Designing a nanobody against an Acinetobacter DUF1330 protein

The target is a DUF1330 domain-containing protein from Acinetobacter: MSAYWVAHVNIKNKEKFTEYMNLAFKIVDKYHGKILVCGGTSESLEGHQFQQHVIIEFENLHAARTCYFSQDYQQAKTVRENAAEVMVNLLESL

The starting nanobody, numbered sequentially along its chain like the target: QVQLVESGGGSVQAGGSLRLSCAASGSTQYVQVYGWFRQAPGKEREGVAALITARGSTYYADSVKGRFTVSLDNAKNTVYLQMNSLKPEDTALYYCAAALMLSADLLNEDEYNYWGQGTQVTVSA

Predicted structure:
């Protein structure tokens, strides 16, 4: 079963978040994540409002977890601390 | 990190053509959008054209539609702006920009992460 990293983002500090993205894209590649959605047109219909959305496909849930909890991703995560409001979920496919 | 270097600017008479080039280097594989912006003296910078790298889709400001064409040469990592039927109103410093995320408004400068230094275009009557 595939797994999905689903992120919702409101950017507060563009420069710091750009720095995070530079690190994060390389880490996602390292763990074989495939970016399916990276911003773009979106419509918030109900619930908490986020302006940017990212969907990354991984081979399975274990691969997605390994990427998220890796040392290099956790260090990259500190770069976006206070630079954005972020919600991240890992989801398994049917 | 992405570095962008514009070239091809110059002086031309109204009705003429110019082609601007933007050489991109660094982590260009993560660029989702290339954009062209311009700033005339005393005016705010405005979006001119944009290209989505994954699909090749292009978007233009109303003031340049039908006259300007943006394109990407993946082999050279170079973005072009072909400017035809130039008008004095097109006189500006032209900037290349790159974005790491798509956005709802591809001509909004706030959505872009990396910028070149610009190349001057001057169109005389």
């Amino acid at each position: 079963m595939s797994a999905y990293w689903v992120a919702h983002v409101n950017i507060k500090n563009k420069e710091k978040f750009t720095e995070y993205m530079n690190l994060a894209f390389k880490i996602v590649d390292k763990y074989h994540g495939k970016i399916l959605v990276c911003g773009g047109t979106s419509e918030s219909l109900e619930g908490h409002q986020f302006q940017q959305h990212v969907i990354i496909e991984f081979e399975n849930l274990h691969a997605a977890r390994t990427c998220y909890f890796s040392q290099d991703y956790q260090q990259a995560k500190t770069v976006r601390e206070n630079a954005a409001e972020v919600m991240v979920n890992l989801l398994e496919s049917l | 990190q992405v570095q962008l270097v514009e070239s091809g600017g110059g002086s031309v008479q109204a009705g003429g053509s110019l082609r601007l080039s933007c050489a991109a280097s660094g982590s260009t594989q993560y660029v989702q959008v290339y954009g062209w912006f311009r700033q005339a003296p005393g005016k705010e910078r405005e979006g001119v054209a944009a290209l989505i790298t994954a699909r090749g889709s292009t978007y233009y400001a109303d003031s340049v539609k039908g006259r300007f064409t943006v394109s990407l040469d993946n082999a050279k990592n170079t973005v072009y702006l072909q400017m035809n039927s130039l008008k004095p109103e097109d006189t500006a410093l032209y900037y290349c920009a790159a974005a790491l995320m798509l956005s709802a408004d591809l001509l909004n400068e706030d959505e872009y992460n990396y910028w070149g230094q610009g190349t001057q275009v001057t169109v005389s009557a």

Every structure here comes from a model, and every effect on binding is predicted from those modelled interfaces rather than measured.

1. Problem: What does Gln32Arg, in the nanobody's CDR1 loop, do to the starting design? Solution: It brings a predicted gain in binding. Gln32 has no consistent contact with the target, whereas the longer arginine just reaches the target's Phe25, Ile35 and Cys38. These contacts are light, so the extra reach is only a tentative explanation. Arg32 is carried forward, and this candidate becomes the running best.

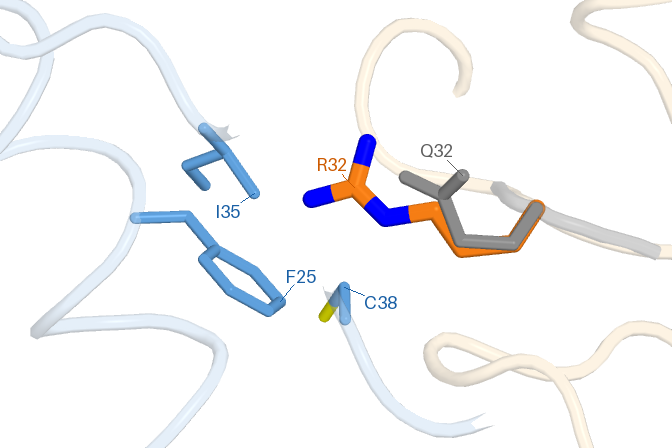
Gln32Arg near the target's Phe25, Ile35 and Cys38, with the old side chain in gray, the new one in orange and target residues in blue. These views use one predicted model apiece and draw its polar contacts as dashes; a bond that most other predictions lack is treated as absent in the text.

2. Problem: How does the running best respond to Met101Phe in CDR3? Solution: The candidate is expected to be a much weaker binder. Methionine rests against the target's Met21, Cys38 and Gln52. Phenylalanine keeps Gln52 but trades the others for Ile11, Phe17 and Gly39, and the nanobody shifts. Its Arg32 and Tyr30 find new contacts, but Tyr30 loses the target's Lys26 and Asp29. The rigid ring probably cannot fit where the flexible chain does, so Met101 stays.

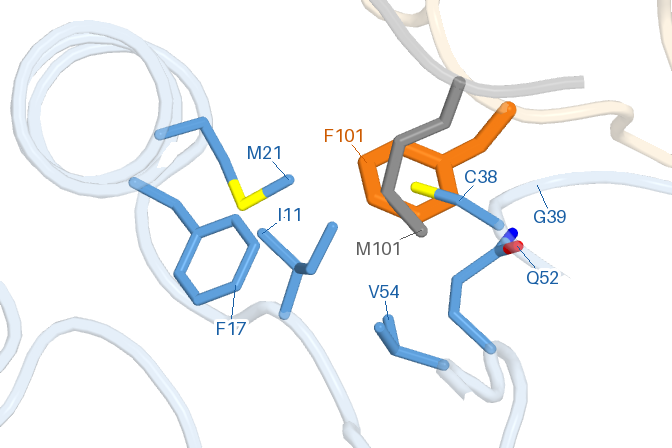
Met101Phe among target residues including Ile11, Phe17, Met21, Cys38 and Gln52.

3. Problem: What happens with Ser27Asp+Ser103Thr+Ala104Lys, which spans CDR1 and CDR3? Solution: The combination is predicted to bind better. Ser27 only grazes the target's Lys26, while the negatively charged Asp27 forms a salt bridge with it. Ala104 skims the target's Gly40 and Thr41, while Lys104 hydrogen-bonds to the target's Ser42 and Gln51 backbone. Position 103 remains marginal. The new polar contacts plausibly help, though no single substitution can take the credit. All three join the running best.

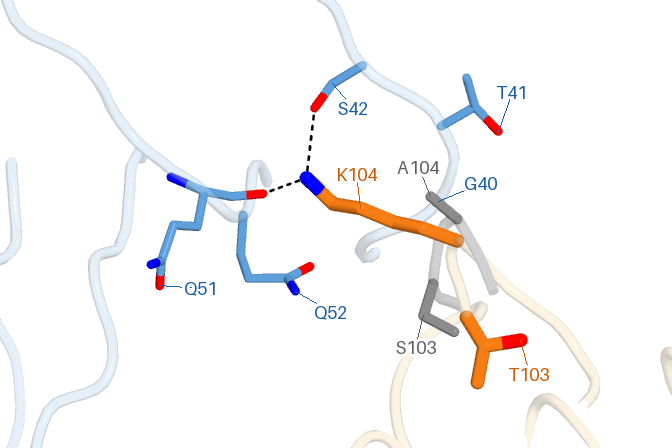
Ser103Thr and Ala104Lys beside the target's Gly40, Thr41, Ser42 and Gln51.

4. Problem: What is the effect of Met101Gly in CDR3? Solution: The result is a large predicted loss. In the running best, methionine nestles against the target's Met21, Cys38, Gly39 and Gln52. Glycine has no side chain and retains only a faint contact with Cys38. It probably leaves this space unfilled and may also loosen the loop. Met101 is kept.

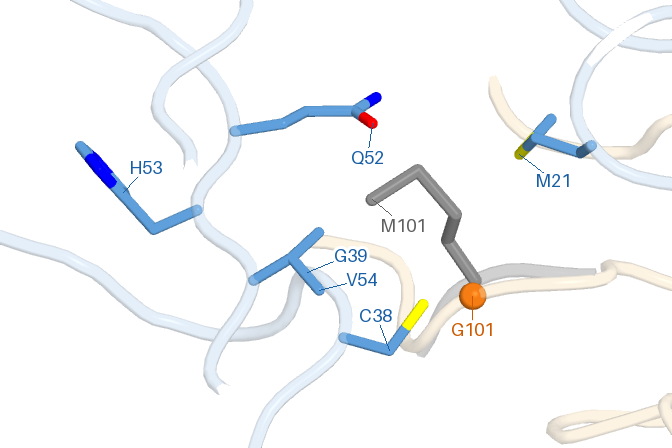
Met101Gly with the target's Met21, Cys38, Gly39 and Gln52.

5. Problem: Where does Lys104Gln in CDR3 leave the design? Solution: Predicted binding is about the same. Lysine's hydrogen bonds to the target's Ser42 and Gln51 backbone disappear, and glutamine merely brushes the target's Gly40, Thr41 and Ser42. Those bonds therefore seem to contribute little, perhaps because water can satisfy the same groups. With no gain on offer, the running best keeps Lys104.

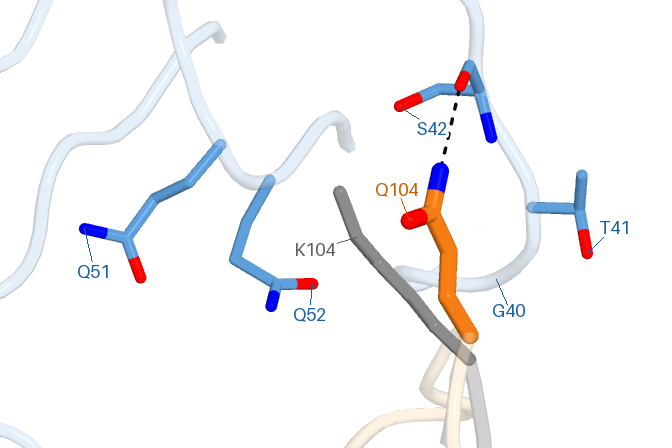
Lys104Gln next to the target's Gly40, Thr41, Ser42 and Gln51.

6. Problem: How does Tyr30Leu in CDR1 fare? Solution: This candidate is less likely to bind, by the model. Tyrosine lies along a target helix, against Phe25, Lys26 and Asp29, and hydrogen-bonds to Asp29. Leucine contacts the target's Asn22, Phe25 and Lys26 but misses Asp29. The nanobody's Asp27 settles against Lys26, while its Leu100 loses Phe25. A shorter, purely nonpolar side chain apparently does only part of tyrosine's job, and Tyr30 stays.

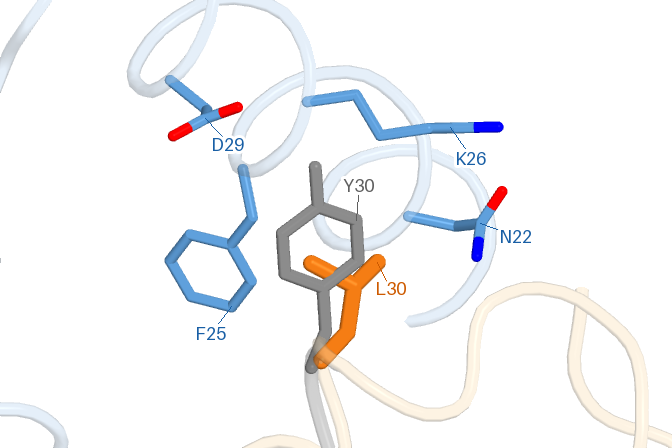
Tyr30Leu against the target's Asn22, Phe25, Lys26 and Asp29.

7. Problem: What comes of Tyr112Met in CDR3? Solution: The model predicts essentially no change in binding. Tyr112 hydrogen-bonds to the target's Lys14 through its own backbone, and methionine makes the same bond. A main-chain contact can survive a change of side chain, which probably explains why the ring is dispensable here. The running best retains Tyr112.

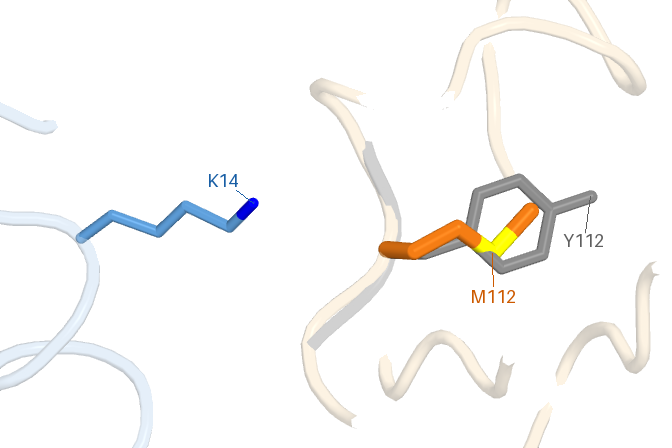
Tyr112Met near the target's Lys14.

8. Problem: What does Tyr30Asp do in CDR1? Solution: It is predicted to bind worse. Of tyrosine's partners on the target, Phe25, Lys26 and Asp29, the short aspartate keeps only Phe25, and the hydrogen bond to Asp29 is gone. It forms no salt bridge with Lys26, and its negative charge may sit poorly near Asp29. The substitution is dropped.

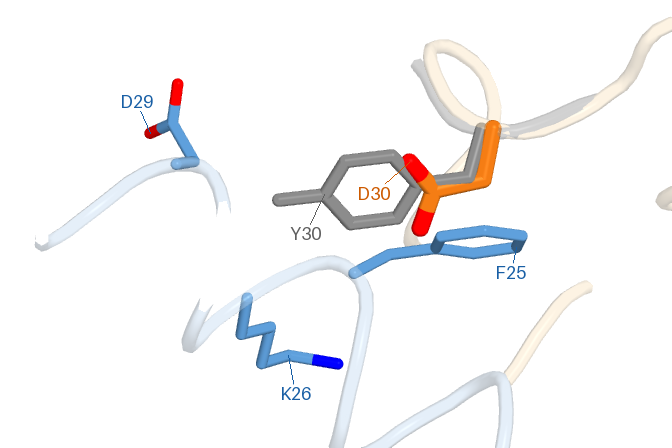
Tyr30Asp beside the target's Phe25, Lys26 and Asp29.

9. Problem: How does Leu100Ile in CDR3 compare with the running best? Solution: The two are about equally likely to bind, by the model. Leucine and isoleucine both lean on the target's Met21 and Phe25. They share a size and a hydrophobic character, and this nonpolar patch seems indifferent to where the side chain branches. Leu100 remains.

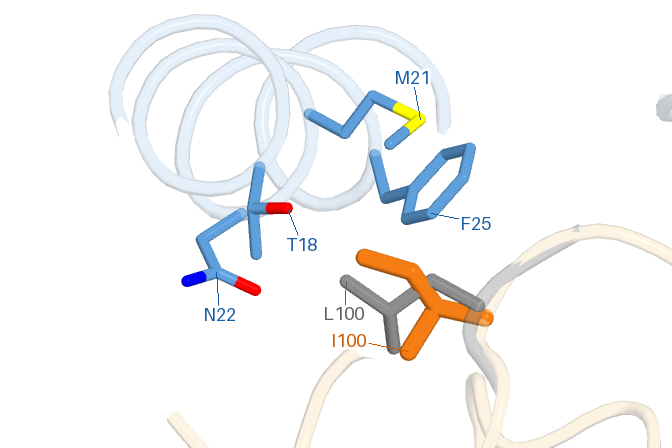
Leu100Ile with the target's Thr18, Met21, Asn22 and Phe25.

10. Problem: What follows from Glu109Gln in CDR3? Solution: Expected binding holds roughly steady. The substitution removes a negative charge while preserving shape, and either residue makes only glancing contact with the target's Lys14. Glutamate has no salt bridge to give up, which may be why its charge matters so little. Glu109 stays in place.

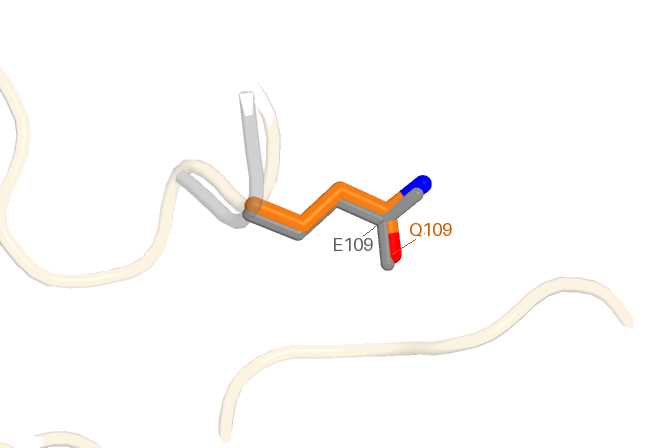
Glu109Gln, with no target residue close enough to be drawn.

11. Problem: What is the outcome of Tyr30Ile in CDR1? Solution: The candidate is predicted to bind far worse. Isoleucine touches the target's Asn22 and Phe25 but gives up tyrosine's contacts with Lys26 and Asp29. Although the nanobody's Asp27 gains contact with Lys26, its Leu100 loses Phe25, and its Lys104 loses the hydrogen bonds to the target's Ser42 and Gln51. Branching next to the backbone may make isoleucine awkward enough to disturb the wider interface. Tyr30 is retained.

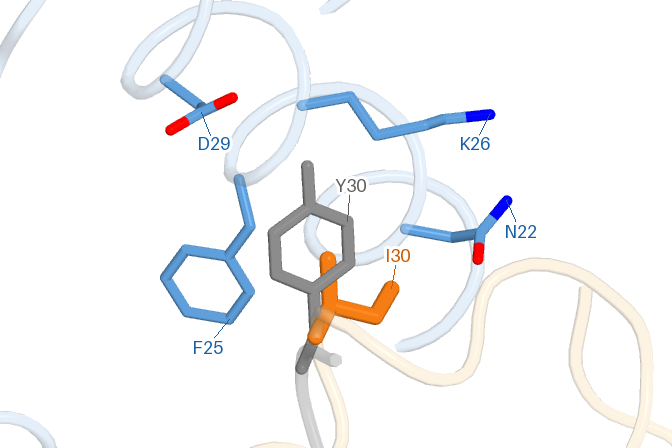
Tyr30Ile near the target's Asn22, Phe25, Lys26 and Asp29.

12. Problem: What does the model make of Met101Arg in CDR3? Solution: This candidate is far less likely to bind, by the model. Methionine fits against the target's Met21, Cys38, Gly39 and Gln52, but with arginine the nanobody cannot be placed reliably, so there are no new contacts to interpret. Burying a large charged group in a mostly nonpolar site is a plausible obstacle. The running best keeps Met101.

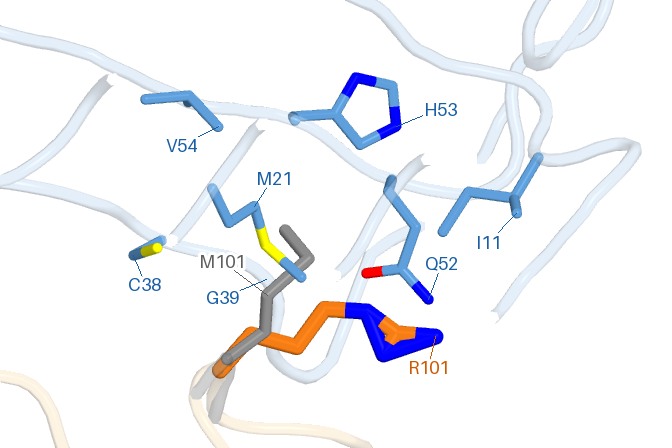
Met101Arg laid onto the earlier design's pose, among target residues including Met21, Cys38, Gly39 and Gln52.

13. Problem: How does Leu106Gln in CDR3 affect the design? Solution: It is expected to be a stronger binder. Neither leucine nor the more polar glutamine keeps in contact with the target, though elsewhere the nanobody's Arg32 now rests against the target's Cys38. An indirect effect on the loops is possible, but the contacts do not really explain the result. Gln106 is carried forward in the new running best.

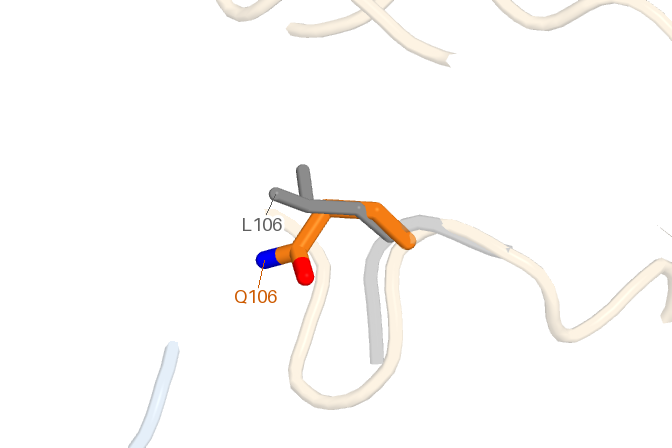
Leu106Gln, with no target residue near enough to appear.

14. Problem: What happens with Asp27Ser+Thr103Ser+Lys104Ser, across CDR1 and CDR3? Solution: Together they produce a predicted loss. Position 27 gives up its salt bridge with the target's Lys26. Position 104 loses hydrogen bonds to the target's Ser42 and to the backbone of Gly40 and Gln51, while position 103 stays peripheral. Since Lys104Gln sheds similar bonds at little cost, the salt bridge is the likelier cause, but it is never tested alone. None of these serines is adopted.

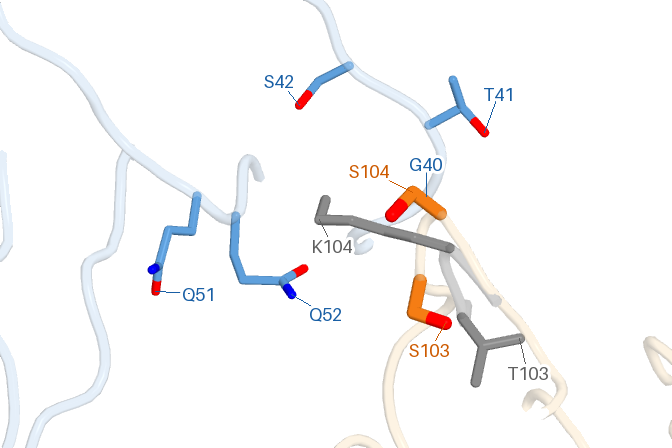
Thr103Ser and Lys104Ser alongside the target's Gly40, Thr41, Ser42 and Gln51.

15. Problem: How does Arg32Trp in CDR1 turn out? Solution: The candidate is expected to be a weaker binder. Arginine lies against the target's Cys38, and tryptophan keeps that contact while adding the target's Ile35. The contacts alone do not account for the loss. A long, flexible, charged side chain may suit this spot better than either a bulky ring or the shorter, neutral glutamine. Arg32 stays.

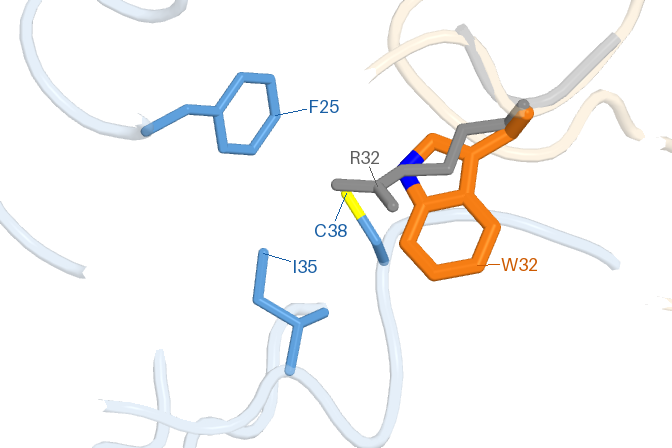
Arg32Trp by the target's Phe25, Ile35 and Cys38.

16. Problem: What is the effect of Tyr30Arg in CDR1? Solution: The model predicts a loss in binding. Arginine preserves contact with the target's Phe25 and Lys26 and meets Asp29 with a salt bridge, replacing tyrosine's hydrogen bond and close fit there. The nanobody's Lys104 also swaps its hydrogen bond to the target's Gly40 for simple contact. Charge pairing apparently cannot replace a flat ring with a polar tip, which all the other replacements here also lack. Tyr30 is kept.

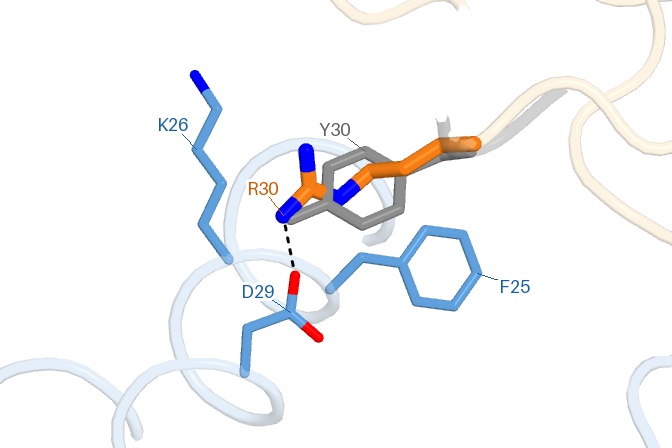
Tyr30Arg with the target's Phe25, Lys26 and Asp29.

The best design overall is candidate 13, which carries Ser27Asp+Gln32Arg+Ser103Thr+Ala104Lys+Leu106Gln. It is predicted to bind far better than the starting nanobody, and its interface is modelled with confidence.

Its sequence is: QVQLVESGGGSVQAGGSLRLSCAASGDTQYVRVYGWFRQAPGKEREGVAALITARGSTYYADSVKGRFTVSLDNAKNTVYLQMNSLKPEDTALYYCAAALMLTKDQLNEDEYNYWGQGTQVTVSA

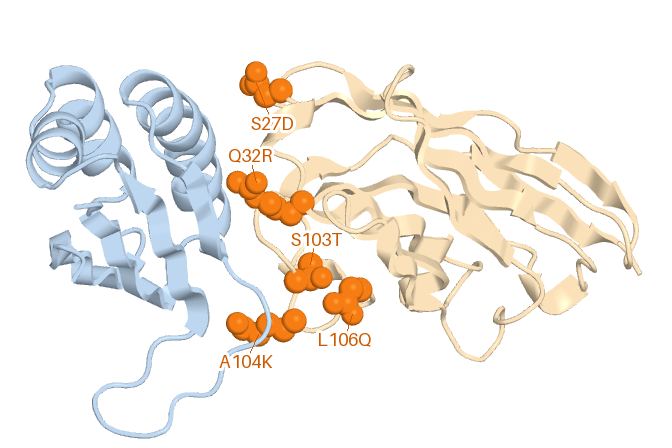
The whole final complex, with the target in pale blue, the nanobody in pale orange and the side chains that differ from the start as orange spheres.

For this target, the predictions favor two anchors on the nanobody. Met101 supplies a flexible, uncharged chain against the target's Met21, Cys38, Gly39 and Gln52. Tyr30 lays a ring along the target's Phe25 and Lys26 and hydrogen-bonds to Asp29. Beside them, leucine or isoleucine at position 100 covers the target's Met21 and Phe25.

The models also favor Arg32 near the target's Cys38, Gln106 away from the interface, and Asp27 paired with the target's Lys26, though Asp27 is only tested alongside changes at 103 and 104. Other contacts persist from the start without a direct test: the nanobody's Leu102 makes backbone hydrogen bonds with the target's Cys38 and Gly40, while its Gln1, Asp110, Asn113 and Tyr114 engage the target's Lys14, Thr18 and Asn22. Nanobody positions 104, 109 and 112 each tolerate the single substitution tried.

The predictions argue against phenylalanine, glycine or arginine at nanobody position 101, aliphatic or charged replacements for Tyr30, tryptophan at 32, and serines at 27, 103 and 104 together.